A minibinder against the S4 domain of Ureaplasma parvum tyrosine–tRNA ligase

The target is the S4 RNA-binding domain of tyrosine–tRNA ligase from Ureaplasma parvum serovar 3. The site is an exposed strand edge, together with a neighbouring nonpolar patch and a rim of polar and charged side chains. The binder has 94 residues.

Target sequence: IKIIDLLNLANISSSNRIARDFLNTGSILINDIKINDENFLVKKQDAINQKFSIIRKGKRNYFLILWN

Starting binder: DNNGRARAVYSYEVRVETPDGDIADLIEAGRGMFDTLRALRALSLDDFRVLSAALRTLYRRTLKEFFPDVSLDEFDRRWDALEAALEAKVKADQ

Computed backbone of the complex, before any changes:
């Protein structure tokens, strides 16, 4: 899944425009890795224990993503 | 490009005014996150151990980067207490 689609799916952003703004400002980390490329592919196989991803938005907002 | 089998199940904003406040917020966030996963029956003991280690590392980096006055040793002590309490609960869930 593209990071931009994941941000919308998880309700971290409400639109592609907003999601791009978050990415372009360097506000988004997934599993402690900063992601600027909206086309970056987030994969279950790279998730923590293949089940969990942690997204940080800015300094203070954390989101737990559960993979099926 | 799989149809997403991912969803957000927990979100938290760190509300930080003091070093002790930062630690307390992170401890509560961790407890809430693990309790949510336990309620969904999505957390084995192995999952708990791996995720807990990852969260500790992430939270320590956040504290070091943005809250440099916070004692990482105190965070580790409080996280250790949280882990011990939650591990007992996760074992009982098995």
């Amino acid at each position: 899944i593209k990071i931009i689609d994941l941000l919308n799916l998880a309700n971290i952003s409400s639109s592609n425009r907003i999601a791009r703004d978050f990415l372009n400002t360097g506000s988004i980390l997934i599993n402690d890795i900063k992601i600027n490329d909206e086309n970056f592919l987030v994969k279950k196989q790279d998730a923590i224990n293949q089940k969990f991803s942690i997204i940080r938005k800015g300094k203070r907002n954390y989101f737990l993503i559960l993979w099926n | 490009d799989n149809n997403g089998r991912a969803r957000a199940v927990y979100s938290y904003e760190v509300r930080v005014e003091t070093p002790d406040g930062d630690i307390a917020d992170l401890i509560e966030a961790g407890r809430g996150m693990f309790d949510t996963l336990r309620a969904l029956r999505a957390l084995s003991l192995d999952d708990f151990r791996v995720l807990s280690a990852a969260l500790r590392t992430l939270y320590r980096r956040t504290l070091k980067e943005f809250f440099p006055d916070v004692s990482l040793d105190e965070f580790d002590r409080r996280w250790d207490a949280l882990e011990a309490a939650l591990e007992a609960k996760v074992k009982a869930d098995q």

All structures and mutational effects here are inferred from computational predictions rather than measured. The binder's first strand pairs with the backbone of target Tyr62, Leu64 and Leu66. Its first two helices cover target Ile48, Phe52, Ile54 and Leu64, and the second also reaches Asp32, Lys51 and Arg56. Each variant is built on and compared with the current lead, initially the starting binder.

Mutating binder valine 9 to leucine is predicted to make little difference to binding. Valine, in the pairing strand, lies against target Leu64 and Leu66. The longer leucine still meets Leu64, but loses its backbone hydrogen bond there and its contact with Leu66, apparently at little cost.

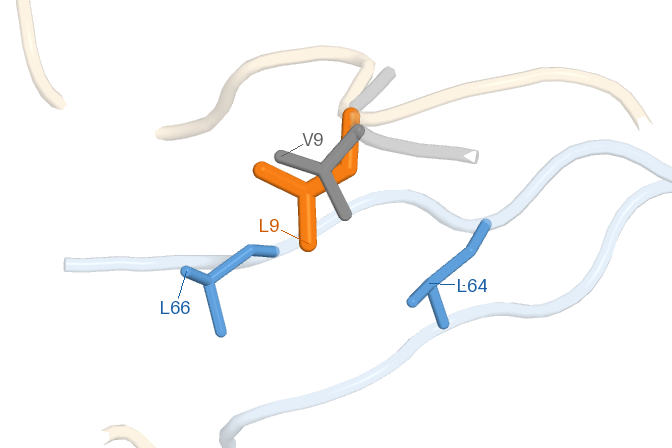
Valine 9 to leucine beside target Leu64 and Leu66, with the old side chain gray, the new one orange and target residues blue. Each close-up shows one of several predicted models, with close polar atoms joined by dashes; the description keeps to bonds found in a majority of the models.

Following mutation of binder alanine 6 to proline, the target is expected to be bound about as well as by the current lead. Alanine, at the start of the strand, touches only target Trp67. The proline ring also reaches Ile1, Leu6 and Ile65, but contacts with target Arg56 and Asn68 lapse elsewhere, perhaps offsetting the gain.

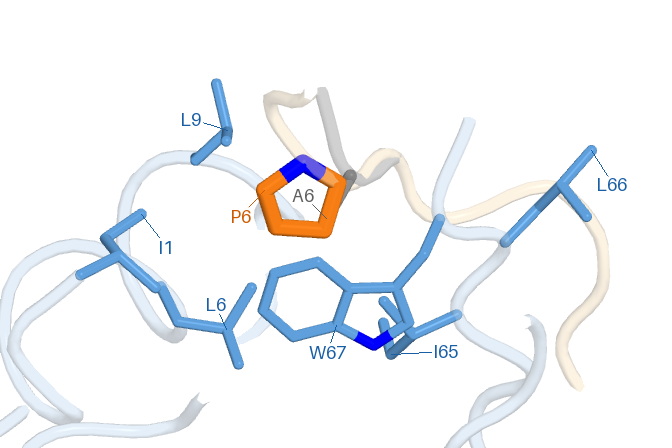
Alanine 6 to proline, with target Ile1, Leu6, Ile65 and Trp67.

Predicted affinity after mutating binder threonine 62 to methionine stands level with that of the current lead. From the second helix, the threonine hydrogen bonds to target Arg56 and Tyr62, whereas methionine only grazes Lys59 and Tyr62. Those bonds therefore seem dispensable in this setting.

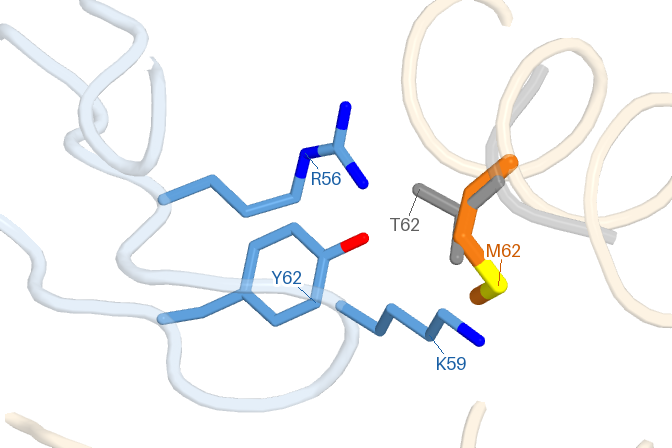
Threonine 62 to methionine, with target Arg56, Lys59 and Tyr62.

The variant taking binder aspartate 47 to histidine is expected to bind more weakly than the current lead. This aspartate, early in the second helix, forms a salt bridge with target Lys51, hydrogen bonds to Asn49 and rests against Phe52. Histidine keeps these neighbours but makes neither polar interaction, suggesting that contact alone cannot replace the carboxylate.

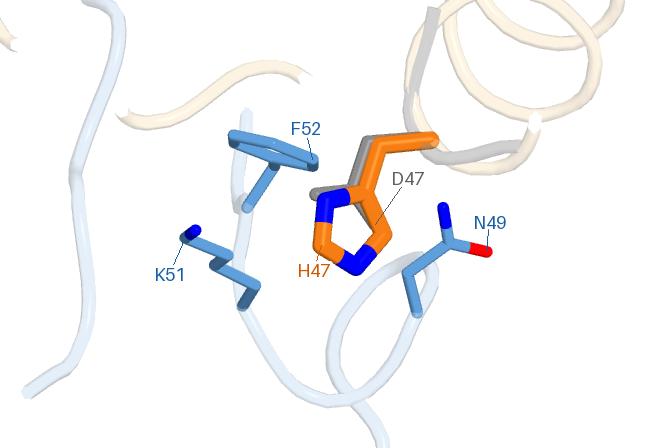
Aspartate 47 to histidine, with target Asn49, Lys51 and Phe52.

Changing valine 50 to asparagine leaves the binder's predicted affinity much the same. One helical turn beyond Asp47, valine leans on target Asn49, and asparagine adds a hydrogen bond to that contact. The new bond may do little more than replace bonds to water.

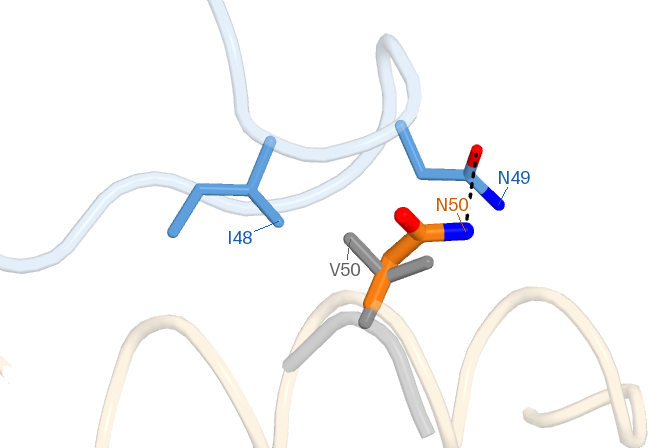
Valine 50 to asparagine, with target Ile48 and Asn49.

With binder leucine 58 mutated to isoleucine, the target is predicted to be bound better, and this variant becomes the current lead. Both isomers reach from the second helix to target Asp32 and Ile54, but isoleucine trades contact with Tyr62 for Asn31. Binder Leu26 now meets target Tyr62, and the backbone of binder Val16 hydrogen bonds to target Arg60. Branching nearer the backbone may let the surrounding surfaces fit more closely.

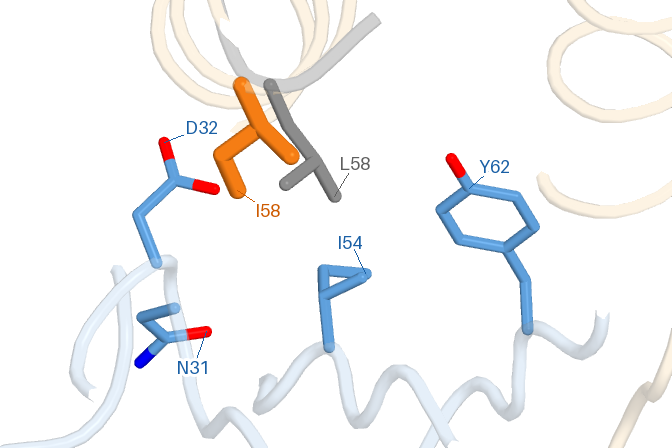
Leucine 58 to isoleucine, with target Asn31, Asp32, Ile54 and Tyr62.

Computed affinity after mutating binder alanine 6 to valine is about equal to that of the current lead. Valine keeps the contact with target Trp67 and adds Leu6 and Ile65. As with proline, more nonpolar contact here does not seem sufficient for a gain.

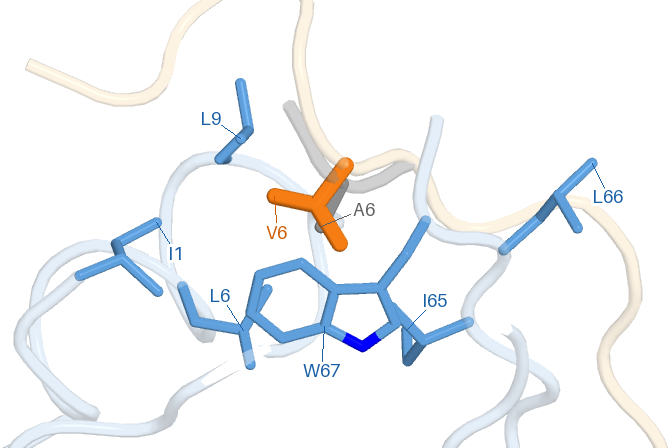
Alanine 6 to valine, with target Leu6, Ile65 and Trp67.

The binder's aspartate 47 to alanine variant is predicted to show weaker binding than the current lead. Alanine retains only the contact with target Phe52, giving up the salt bridge to Lys51 and the hydrogen bond to Asn49. Binder Asp46 also loses its bond to Asn49. Since a small replacement suffers as a larger one does, the missing carboxylate is a likelier cause than crowding.

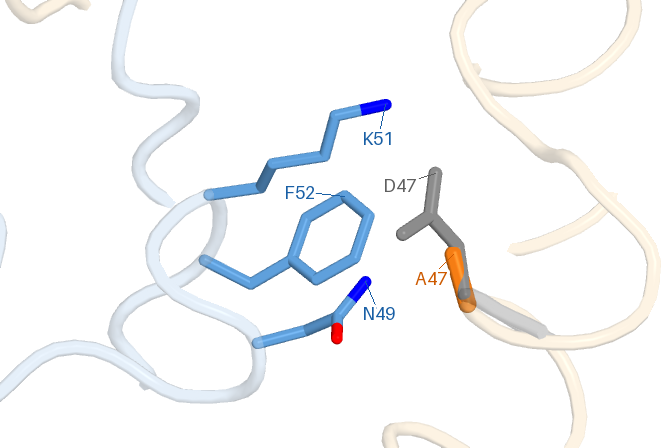
Aspartate 47 to alanine, with target Asn49, Lys51 and Phe52.

Together, tyrosine 10 to isoleucine and alanine 54 to tyrosine lower the binder's predicted affinity. In the strand, Tyr10 lies against target Leu64 and pairs with its backbone, while isoleucine only brushes that stretch. In the second helix, the new Tyr54 keeps alanine's contact with target Ile48 and adds a hydrogen bond to the backbone of Asn31. Looser strand pairing could explain the loss, but either mutation might cause it.

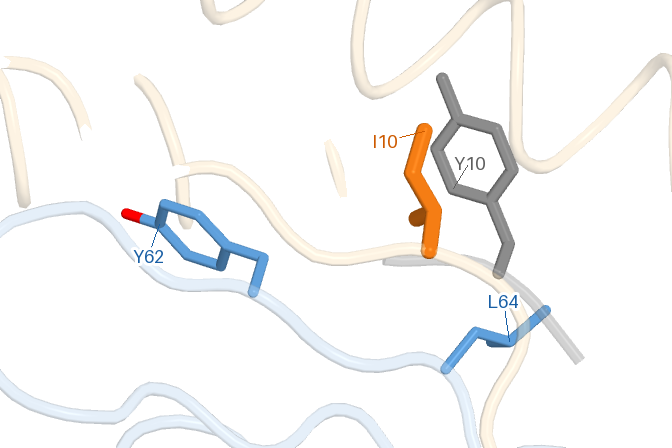
Tyrosine 10 to isoleucine, with target Tyr62 and Leu64.

Following mutation of binder tyrosine 59 to isoleucine, the target is expected to be bound less well than by the current lead. The tyrosine extends from the second helix to target Tyr62. Isoleucine, probably too short to span the gap, makes no lasting contact, and binder Thr62 and Phe66 also lose hold of target Arg56.

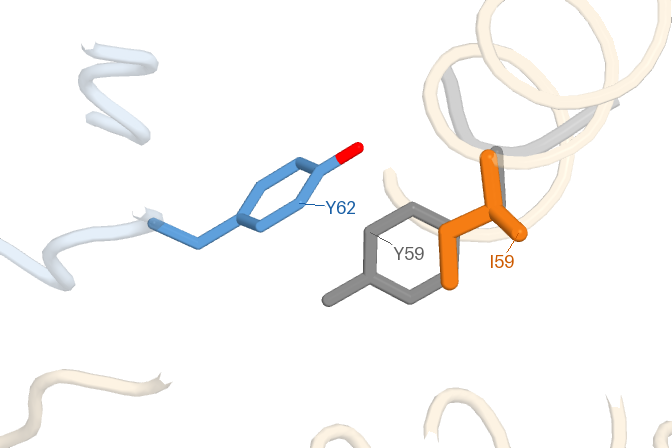
Tyrosine 59 to isoleucine, with target Tyr62.

Predicted affinity after mutating binder alanine 6 to proline and valine 14 to leucine stands above that of the current lead, and both mutations are carried forward. Proline adds target Ile1 and Leu6 to the existing contact with Trp67. Leu14, in the loop after the strand, keeps valine's backbone hydrogen bonding to target Arg60 and its packing against Arg60 and Tyr62. Proline alone is neutral in the starting binder, which hints at a role for leucine or the combination, but leucine is not tested separately.

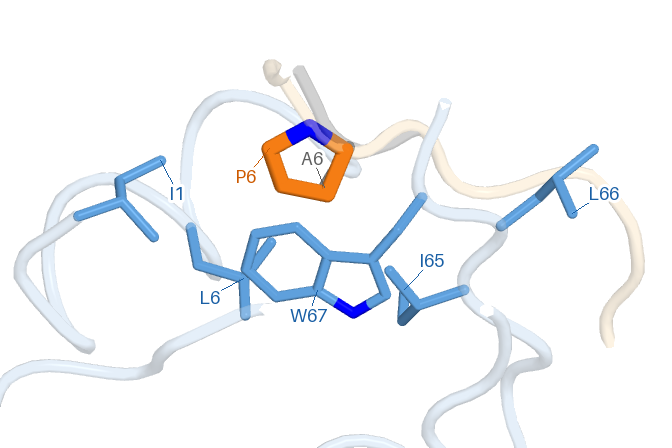
Alanine 6 to proline, with target Ile1, Leu6 and Trp67.

The binder's alanine 53 to lysine variant is expected to bind on par with the current lead. Although the position lies in the second helix, neither side chain keeps contact with the target, which probably explains why the added charge matters so little.

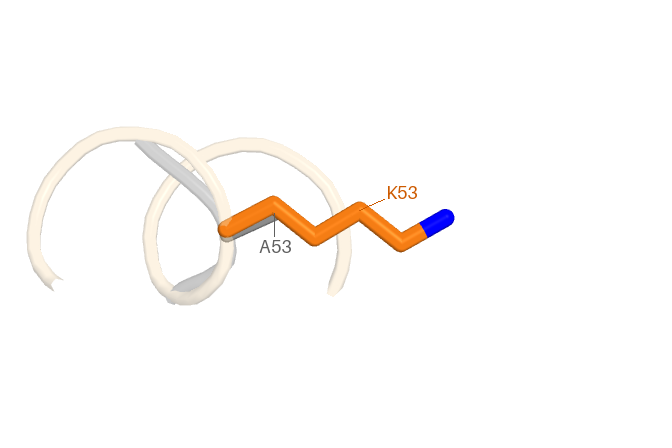
Alanine 53 to lysine, with no target residue near enough to be drawn.

Combining arginine 7 to tryptophan with aspartate 47 to tyrosine makes the binder's predicted affinity far worse. In the strand, Arg7 lies against target Leu66 and pairs with its backbone, whereas tryptophan only skims Leu66 and Asn68. Tyr47 touches target Lys51 but lacks the salt bridge and the contacts with Asn49 and Phe52. Contacts with target Arg60 fall away too. The loss fits the other replacements of Asp47, though its size cannot be assigned to either mutation.

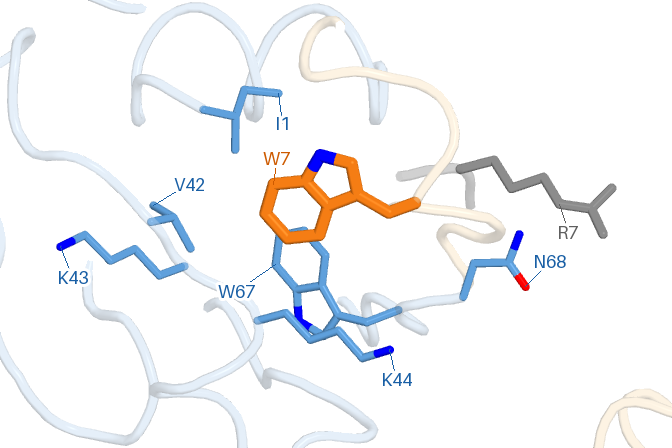
Arginine 7 to tryptophan, with the old binder laid onto the new pose, near target Ile1, Lys44, Trp67 and Asn68.

After mutation of binder aspartate 22 to isoleucine, the target is predicted to be bound better, and the variant becomes the current lead. The aspartate, in the first helix, forms a salt bridge with target Arg60, while isoleucine has no persistent partner on the target. Binder Thr62 regains hydrogen bonds to target Arg56 and Tyr62, but the methionine variant suggests that these matter little. The contacts do not readily explain this gain.

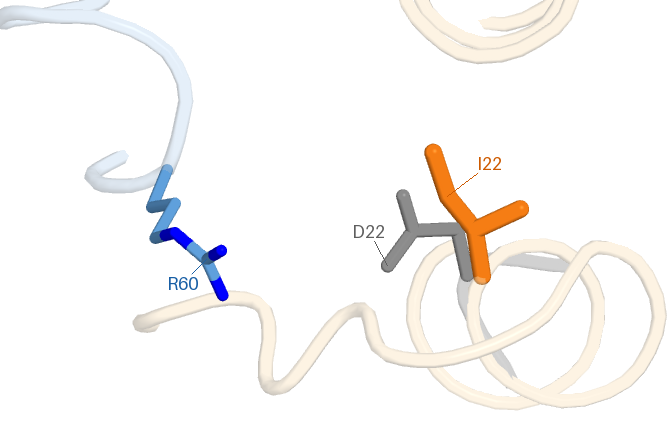
Aspartate 22 to isoleucine, with target Arg60.

Modelled affinity after mutating binder tyrosine 59 to phenylalanine stands level with that of the current lead. Either ring rests against target Tyr62. Set beside the loss with isoleucine, this suggests that the position needs the reach or flat face of an aromatic ring and can do without the hydroxyl.

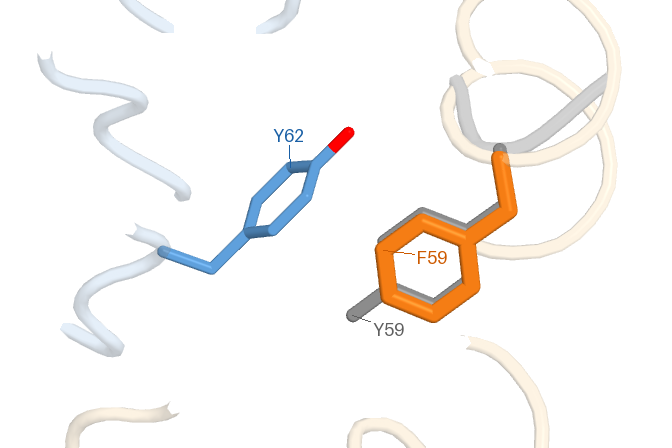
Tyrosine 59 to phenylalanine, with target Tyr62.

The variant pairing binder arginine 7 to tryptophan with alanine 42 to leucine is expected to bind more weakly than the current lead. Here tryptophan preserves the backbone bond to target Leu66 and also packs against it. Leu42, in a loop between the helices, touches Leu66 as alanine does, but binder Leu37 loses its contact there. Crowding around Leu66 is plausible, although neither mutation is tested alone.

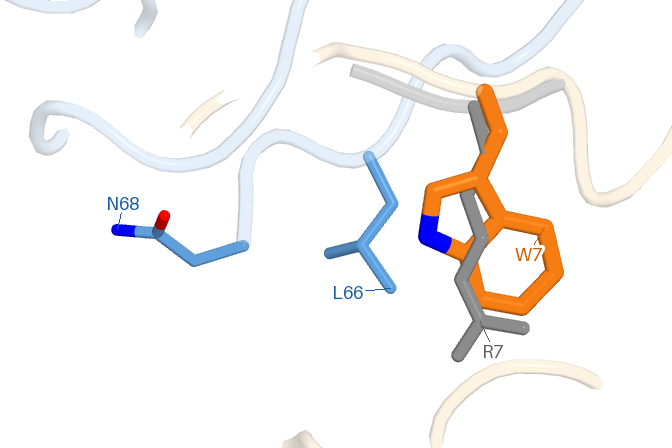
Arginine 7 to tryptophan, with target Leu66 and Asn68.

Mutating methionine 33 to valine along with arginine 61 to asparagine leaves the binder's predicted affinity about the same. In the first helix, the shorter valine keeps methionine's contact with target Leu64 but no longer reaches Ile54. In the second, asparagine replaces the salt bridge to target Asp32 with a hydrogen bond. Each position keeps a partner, which may be why the pair is tolerated, and the current lead is retained.

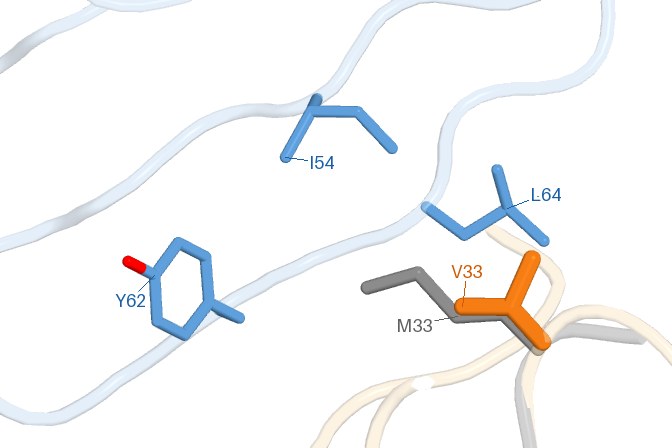
Methionine 33 to valine, with target Ile54, Tyr62 and Leu64.

The best design overall carries alanine 6 to proline, valine 14 to leucine, aspartate 22 to isoleucine and leucine 58 to isoleucine. It is predicted to bind far better than the starting binder, and its interface is modelled with confidence.

Final binder: DNNGRPRAVYSYELRVETPDGIIADLIEAGRGMFDTLRALRALSLDDFRVLSAALRTIYRRTLKEFFPDVSLDEFDRRWDALEAALEAKVKADQ

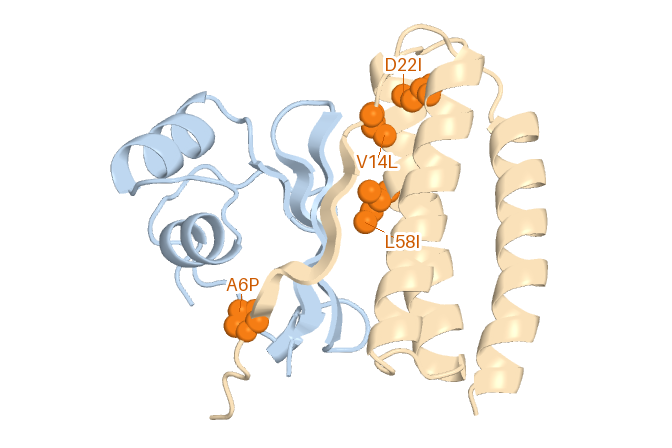
The whole final complex, with the target pale blue, the binder pale orange and side chains that differ from the start as orange spheres.

Against this target, the predictions favor a binder strand whose positions 7, 9, 10 and 12 pair with the backbone of target Leu66, Leu64 and Tyr62, beside nonpolar helical residues covering Ile48, Phe52 and Ile54. The clearest side-chain preferences are aspartate at binder position 47, facing target Lys51 and Asn49, an aromatic ring at 59 against target Tyr62, and isoleucine over leucine at 58. Isoleucine is also preferred to aspartate at 22, and proline at 6 with leucine at 14 is favored as a pair. Binder positions 9, 50, 53 and 62 tolerate the replacements tried, as do 33 and 61 together.

The predictions argue against removing the carboxylate at 47 or the ring at 59. They also disfavor the combinations containing tryptophan at 7, and isoleucine at 10 paired with tyrosine at 54. An added hydrogen bond or nonpolar contact does not by itself ensure stronger predicted binding.